# Designing a minibinder for YbeY

The target is the bacterial endoribonuclease YbeY.

Target sequence: MDPSDHWGVQYAVSRRGIPASISFRYWIDRSLAFLKVRGAGTVRIVDEQESAALNLAYRGKSAPTNVLSFVFEPPIGWSGDYLGDLVICAPVVQREALEQRKSPRAHWAHLTVHGVLHLLGYDHLDPRDAQEMESREIQILQMMGFADPYQDSEDAMAGSRSTLAELQENHVFQ

Starting binder: MDEIVALRESLREEANGFTYEGEIYELSSGRFQLKFFFIPSSKDPISSVEAKSLEEARAVFKMQVKRYNKPQ

Backbone model:
Amino acid sequence: MDPSDHWGVQYAVSRRGIPASISFRYWIDRSLAFLKVRGAGTVRIVDEQESAALNLAYRGKSAPTNVLSFVFEPPIGWSGDYLGDLVICAPVVQREALEQRKSPRAHWAHLTVHGVLHLLGYDHLDPRDAQEMESREIQILQMMGFADPYQDSEDAMAGSRSTLAELQENHVFQ
Amino acid sequence: MDEIVALRESLREEANGFTYEGEIYELSSGRFQLKFFFIPSSKDPISSVEAKSLEEARAVFKMQVKRYNKPQ
Repeated sequence: MDPSDHWGVQYAVSRRGIPASISFRYWIDRSLAFLKVRGAGTVRIVDEQESAALNLAYRGKSAPTNVLSFVFEPPIGWSGDYLGDLVICAPVVQREALEQRKSPRAHWAHLTVHGVLHLLGYDHLDPRDAQEMESREIQILQMMGFADPYQDSEDAMAGSRSTLAELQENHVFQ
Repeated sequence: MDEIVALRESLREEANGFTYEGEIYELSSGRFQLKFFFIPSSKDPISSVEAKSLEEARAVFKMQVKRYNKPQ
């Protein structure tokens, strides 16, 4: 039971400035591989109006949010590997990336990994659980070459910062 | 390479002022595909789940309605 397309990606908005479907599948596949689980699911990219409507139906809040995770609850006798659905609000993600001075791609990846962890039962309701979930997010993102999303972003201000050059000059220690 | 052969059933449920629809398709393998819709949003399904039987697809629809609608 290994179809070639485990994750469907639906765009309910213009694709302009949004990662391609293969990027979402890659981030999800790498997250699942790290966690040693298999699963299928759906990713839907929406506007603020649809996000707010789903958030109201699901959590009773009439505001858009960056990502909603709908955990699949299997019926009796289920033997499939469907994990659930992610609904990601593009305007919110793009606005957050700008405000936080993150590359848009890094922020999309972070929220996708975050959503996958929620589908697998991680939460952040108290500080210990939040710290554990963030640790897993950092590990998964760093394995894919992304920076720690919780790192102080002071160095991003100038754009001329030479942090990579400094690391390159010092990396010869092996 | 599992292809849609026929639409076998259409489902509709309303909960807390929202409308949910489902379309259950028979696949060439003999399996079934539930396309699940949240009506205020769009004409495209928000999830698509394969099931082994029509009965299982119906059960998935009911679970998805509950999942998408006030799980507290």

All structures and binding outcomes here are computer predictions, not measurements.

## Candidate 1

Problem: Give a verdict on the binder replacements S48E and R67Y: tighter, looser, or the same predicted binding?

Solution: Much looser. The binder's helical Arg67 lies against target Phe70, Val71 and Glu73 and hydrogen-bonds to the Val71 backbone. A rigid tyrosine may not reproduce this, but the variant has no reliable bound structure, and the strand replacement S48E could also be responsible.

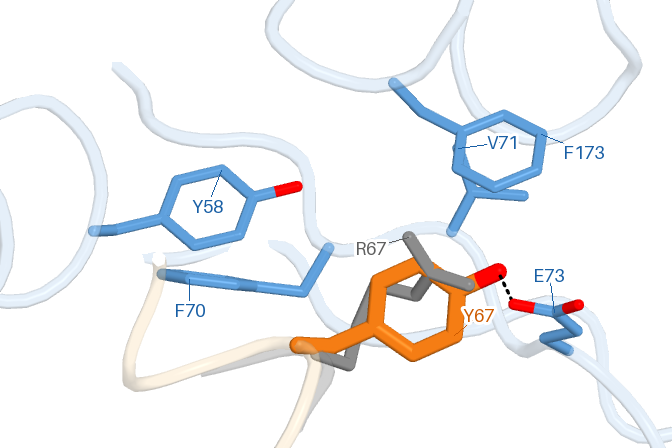
R67Y near target Phe70, Val71 and Glu73, with the old side chain gray, the new one orange and target residues blue. In every panel, a dashed line is a polar contact in that particular model; only those that persist from model to model count as bonds in the text.

## Candidate 2

Problem: Are S41A, V49K and Y68L predicted to strengthen or weaken binding?

Solution: They are predicted to weaken it greatly, leaving no dependable binding arrangement. The replacements remove the hydroxyls that can bond to target Glu50 and Asp85, and put a charge where binder Val49 meets target Phe72, Trp78 and Tyr82. Any of these could hurt.

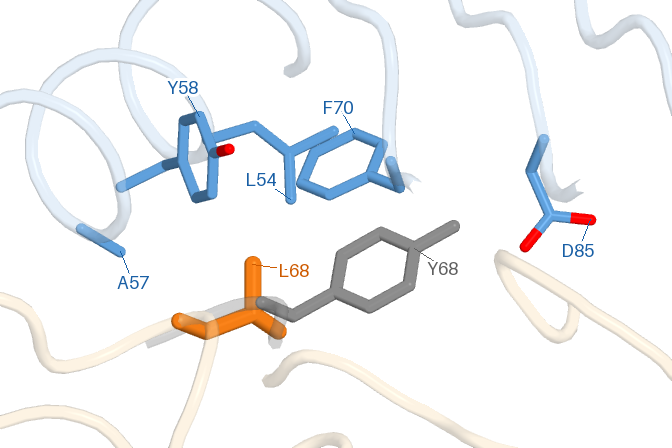
Y68L near target Leu54, Phe70 and Asp85.

## Candidate 3

Problem: What is the predicted binding consequence of S47Y?

Solution: Sharply reduced binding. The binder's strand residue Ser47 only grazes target Thr42, Tyr82 and Asp85, yet with tyrosine the binder cannot be placed with confidence. There is probably too little room for a ring.

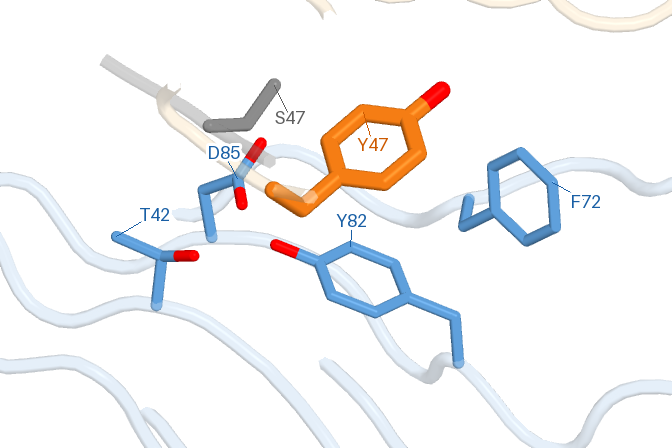
S47Y near target Thr42, Tyr82 and Asp85.

## Candidate 4

Problem: Does Q64R make predicted binding tighter, looser, or the same?

Solution: Tighter. The binder's helical Gln64 hydrogen-bonds to target Asp85. Arginine makes this a salt bridge, bonds to the backbone of target Phe70 and Val71, and rests against Phe72. Its length and positive charge apparently serve several partners at once. This becomes the working design.

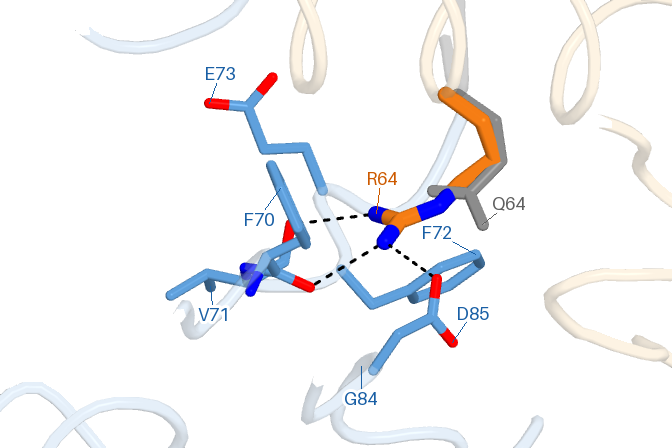
Q64R near target Phe70, Val71, Phe72 and Asp85.

## Candidate 5

Problem: Are E50D, Y68F and Q72K expected to strengthen or weaken binding?

Solution: They are expected to weaken it greatly, and no trustworthy complex emerges. Phenylalanine lacks the hydroxyl that links binder Tyr68 to target Asp85. That loss is a plausible cause, since binder Glu50 and Gln72 hardly reach the target, but it is not tested alone.

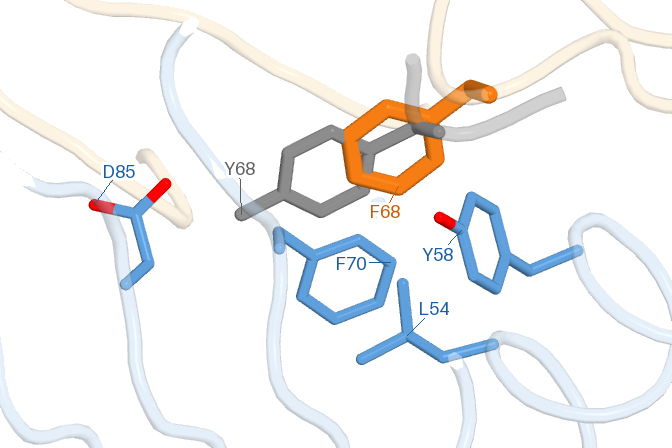
Y68F near target Leu54, Phe70 and Asp85.

## Candidate 6

Problem: What do S48I and V49I do to predicted binding?

Solution: They reduce it. On the binder's strand, Ile49 meets the same target rings as valine (Phe72, Trp78 and Tyr82), while Ile48 makes only glancing contact. The added bulk seems to gain little, though the contacts do not clearly explain the decline.

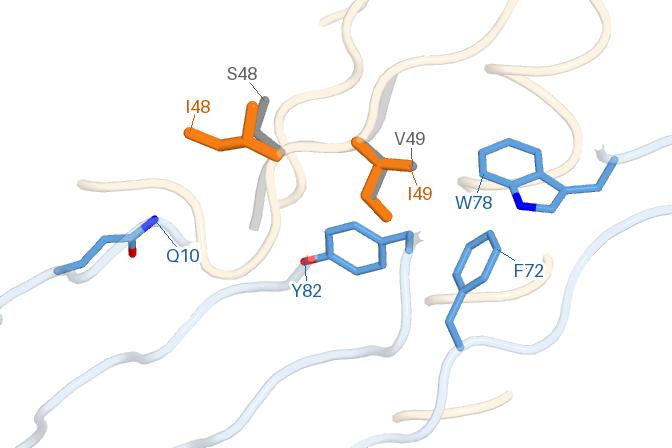
V49I and S48I near target Gln10, Phe72, Trp78 and Tyr82.

## Candidate 7

Problem: Give a verdict on A59E with P71G: tighter, looser, or the same modelled binding?

Solution: Tighter. Binder Glu59 touches target Pro75 as alanine does. In the binder's tail, Pro71 has no lasting contact, whereas Gly71 forms a backbone hydrogen bond with target Tyr58. Binder Tyr68 gains one too, and Gln72 reaches target Leu56 and Ala57. Glycine's flexibility may let the tail settle, although neither replacement is isolated. Both join the working design.

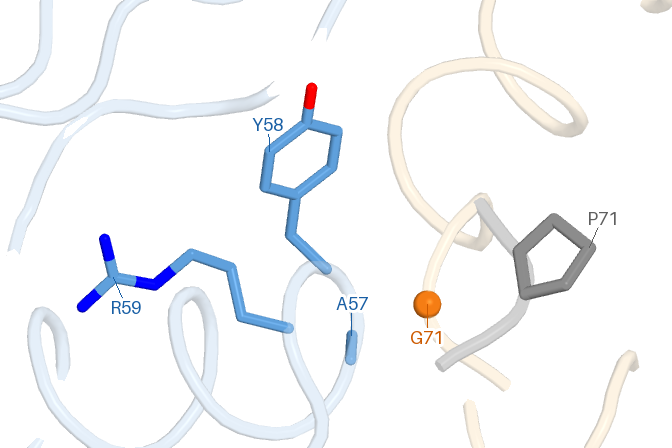
P71G near target Ala57, Tyr58 and Arg59.

## Candidate 8

Problem: Is F38V predicted to strengthen or weaken binding?

Solution: It is predicted to weaken it greatly. The binder's strand residue Phe38 covers Ala53, Leu54 and Ala57 on a target helix. Valine reaches only Leu54, probably leaving this nonpolar patch poorly buried.

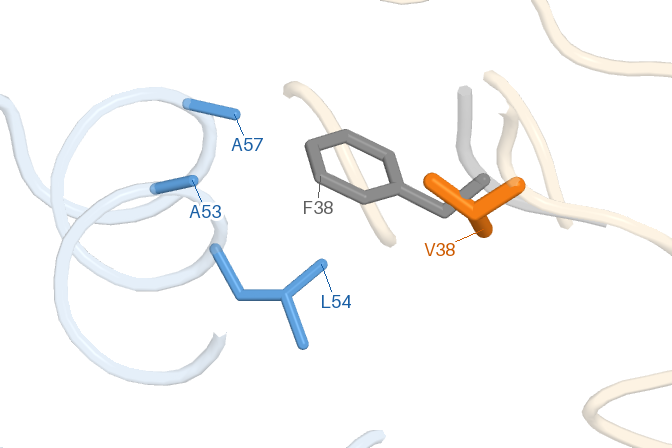
F38V near target Ala53, Leu54 and Ala57.

## Candidate 9

Problem: What is the computed binding consequence of R67E?

Solution: Enhanced binding. Binder Arg67 currently forms a salt bridge with target Glu73 and hydrogen bonds with Tyr58 and Gln174. Glutamate gives these up, stays against target Phe70, and adds packing and a hydrogen bond at the Val71 backbone. Fitting this target strand may matter more than pairing charges. The working design takes R67E.

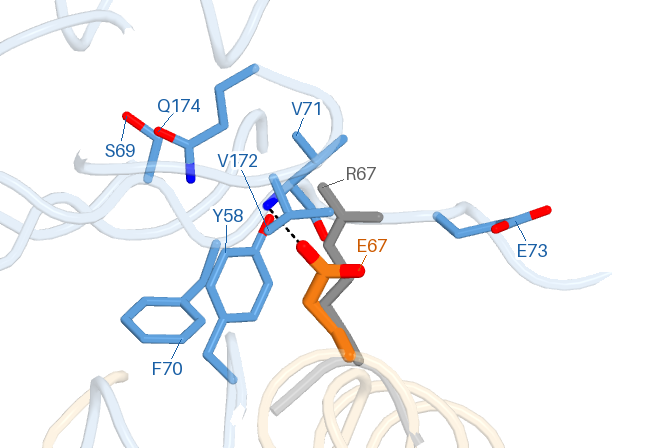
R67E near target Tyr58, Phe70, Val71 and Glu73.

## Candidate 10

Problem: With I46L and S48A, is predicted binding tighter, looser, or the same?

Solution: Much looser. The binder's strand residue Ile46 nestles against target Arg44, Leu54 and Val87, while leucine only skims the surface. Binder Ala48 makes no lasting contact, and hydrogen bonds to target Glu50 and Asp85 disappear, suggesting that the strand sits less well.

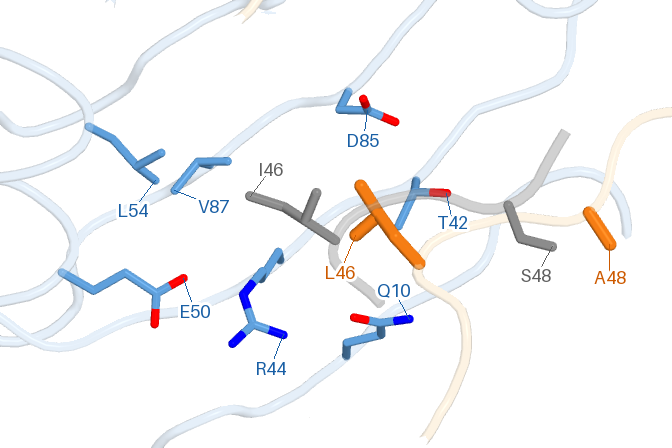
I46L and S48A near target Thr42, Arg44, Leu54 and Val87.

## Candidate 11

Problem: Are P40N, I46V and V60S predicted to strengthen or weaken binding?

Solution: They are predicted to weaken it greatly. Binder Val46 keeps target Arg44 but loses Leu54 and Val87, binder Ser60 loses target Pro75, and binder Asn40 loses a faint touch on target Ala53. Thinner nonpolar packing at several sites is the likely cost.

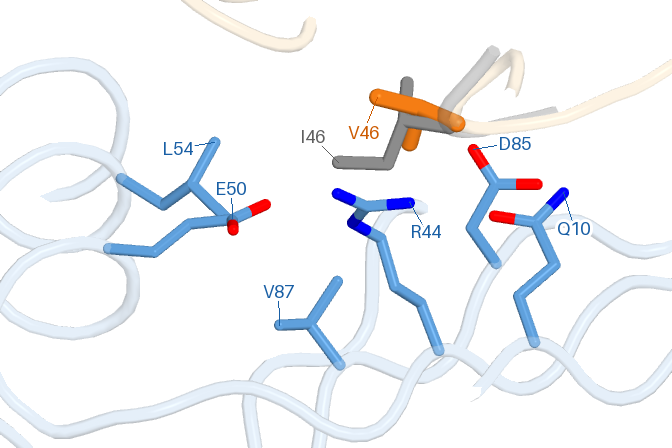
I46V near target Arg44, Leu54 and Val87.

## Candidate 12

Problem: How do F18I and E67T affect predicted binding?

Solution: They reduce it sharply. The binder's strand residue Phe18 spans target Leu56 and Ala57, but isoleucine reaches only Ala57. Binder Thr67 keeps target Phe70 but loses the packing and hydrogen bond at Val71. Either side chain may be too short.

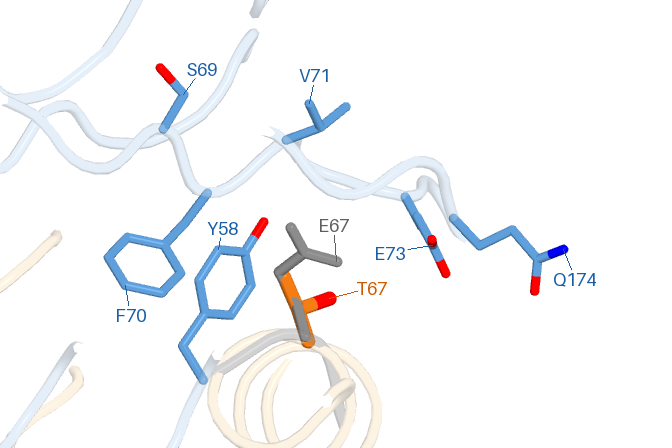
E67T near target Phe70 and Val71.

## Candidate 13

Problem: Give a verdict on I46L alone: tighter, looser, or the same predicted binding?

Solution: Looser. Leucine branches farther from the backbone than isoleucine and again loses the close fit against target Arg44, Leu54 and Val87. The decline is milder than in candidate 10, suggesting that S48A adds harm there.

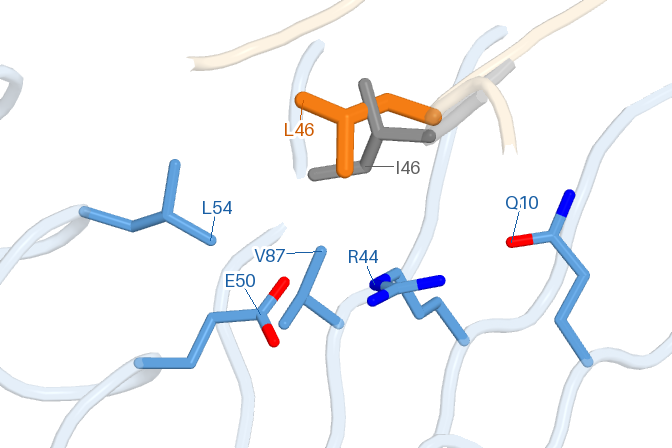
I46L near target Arg44, Leu54 and Val87.

## Candidate 14

Problem: Are E56P and M63G expected to strengthen or weaken binding?

Solution: Neither; predicted binding stays about the same. In the binder's helix, Pro56 keeps the contact with target Trp78, while Gly63 loses methionine's contacts with target Glu73, Pro74 and Pro75. New packing of binder Ala51 and Val60 against Trp78 may compensate. The working design is unchanged.

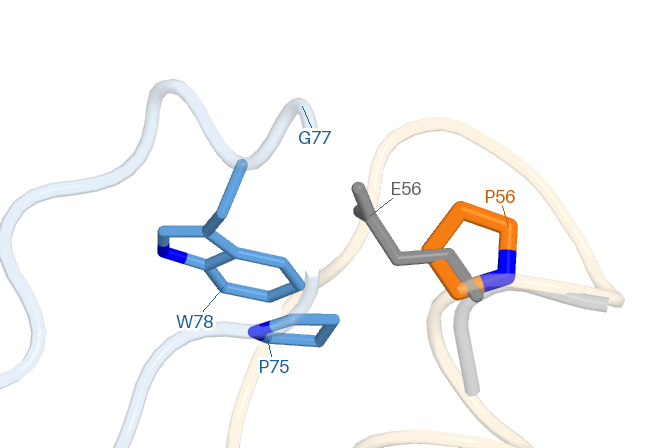
E56P near target Pro75, Gly77 and Trp78.

## Candidate 15

Problem: What is the predicted binding consequence of E67S with K70R?

Solution: Greatly reduced binding. Binder Ser67 scarcely reaches target Phe70 and Val71 and loses the bond to the Val71 backbone. Binder Arg70 sits more loosely than lysine on target Tyr58, which also loses its bond to binder Gly71. Either replacement could be responsible.

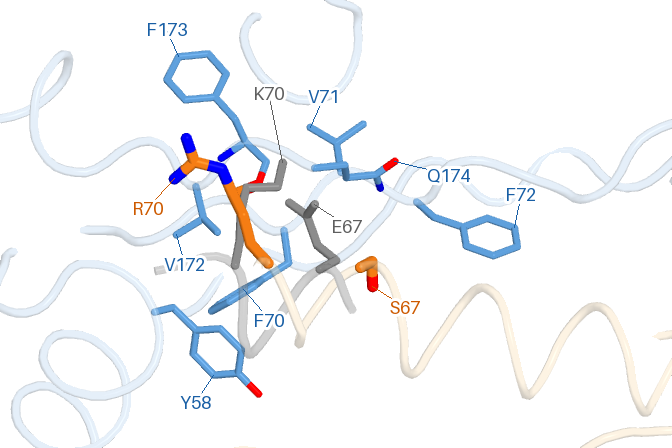
E67S and K70R near target Tyr58, Phe70 and Val71.

## Candidate 16

Problem: Does P40L make modelled binding tighter, looser, or the same?

Solution: About the same. Proline and leucine in this binder loop both just brush target Ala53, so little seems to depend on the choice. The working design keeps proline.

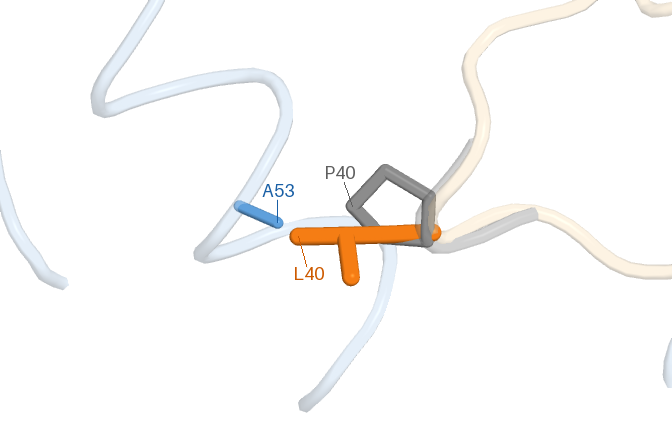
P40L near target Ala53.

## Candidate 17

Problem: Are S41V, I46L and M63L predicted to strengthen or weaken binding?

Solution: They are predicted to strengthen it. The binder's loop residue Val41 stays against target Glu50 without serine's hydrogen bond. Binder Leu46 trades isoleucine's packing for a backbone hydrogen bond to target Thr42. Binder Leu63 keeps target Glu73 and Pro75, and binder Lys66 gains a salt bridge with Glu73. Since I46L alone is unfavorable, the gain presumably depends on its companions. All three enter the working design.

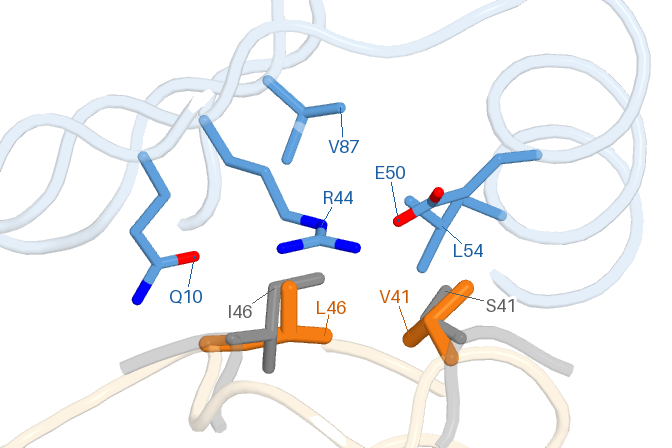
I46L and S41V near target Arg44, Glu50 and Leu54.

## Candidate 18

Problem: What do E56Q and R64I do to predicted binding?

Solution: They reduce it sharply. Binder Ile64 touches target Tyr82 but cannot supply arginine's salt bridge to Asp85 or its bonds to the Phe70 and Val71 backbone. That is probably the main cost, although binder Gln56 also loses target Pro75. Neither replacement is kept.

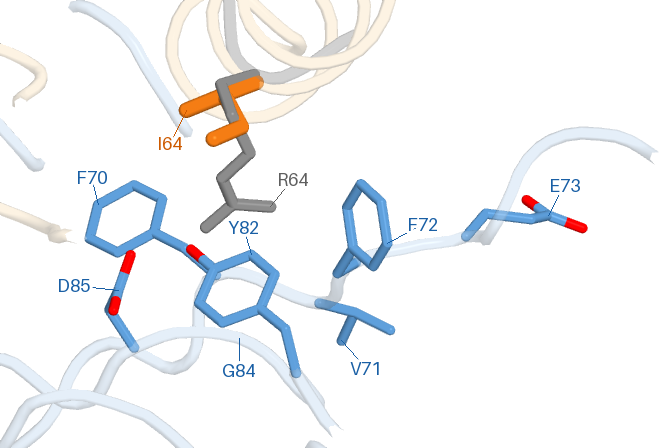
R64I near target Phe70, Val71, Tyr82 and Asp85.

## What the predictions favor

The best design carries S41V, I46L, A59E, M63L, Q64R, R67E and P71G, and is predicted to bind far better than the starting binder.

Final binder: MDEIVALRESLREEANGFTYEGEIYELSSGRFQLKFFFIPVSKDPLSSVEAKSLEEAREVFKLRVKEYNKGQ

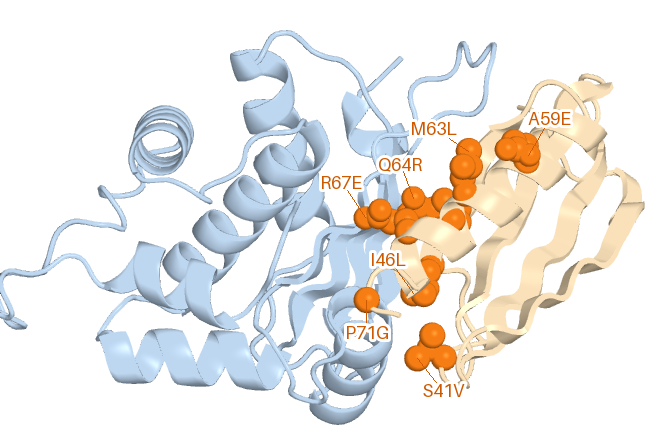
The final complex, with the target pale blue, the binder pale orange and side chains that differ from the start as orange spheres.

The predictions favor a polar network around target Asp85, supplied by binder Arg64, Tyr68 and a small Ser47. Binder Arg64 and Glu67 also bond to the target backbone around Val71. A flexible binder tail with Gly71 appears to suit the backbone near target Tyr58.

Around these bonds, they favor nonpolar cover: binder Phe38, and probably Phe18, on the target helix bearing Ala57; a compact Val49 against target Phe72, Trp78 and Tyr82; and binder Val60 beside target Pro75. Binder position 46 depends on context, with leucine favored only alongside Val41 and Leu63. Positions 40, 56 and 63 tolerate some change.

The clearest things to avoid in the binder are a bulky ring at 47 and a small side chain at 38. Combined replacements also argue, less directly, against a charge at 49, short side chains at 67, and losing the Arg64 charge or the Tyr68 hydroxyl.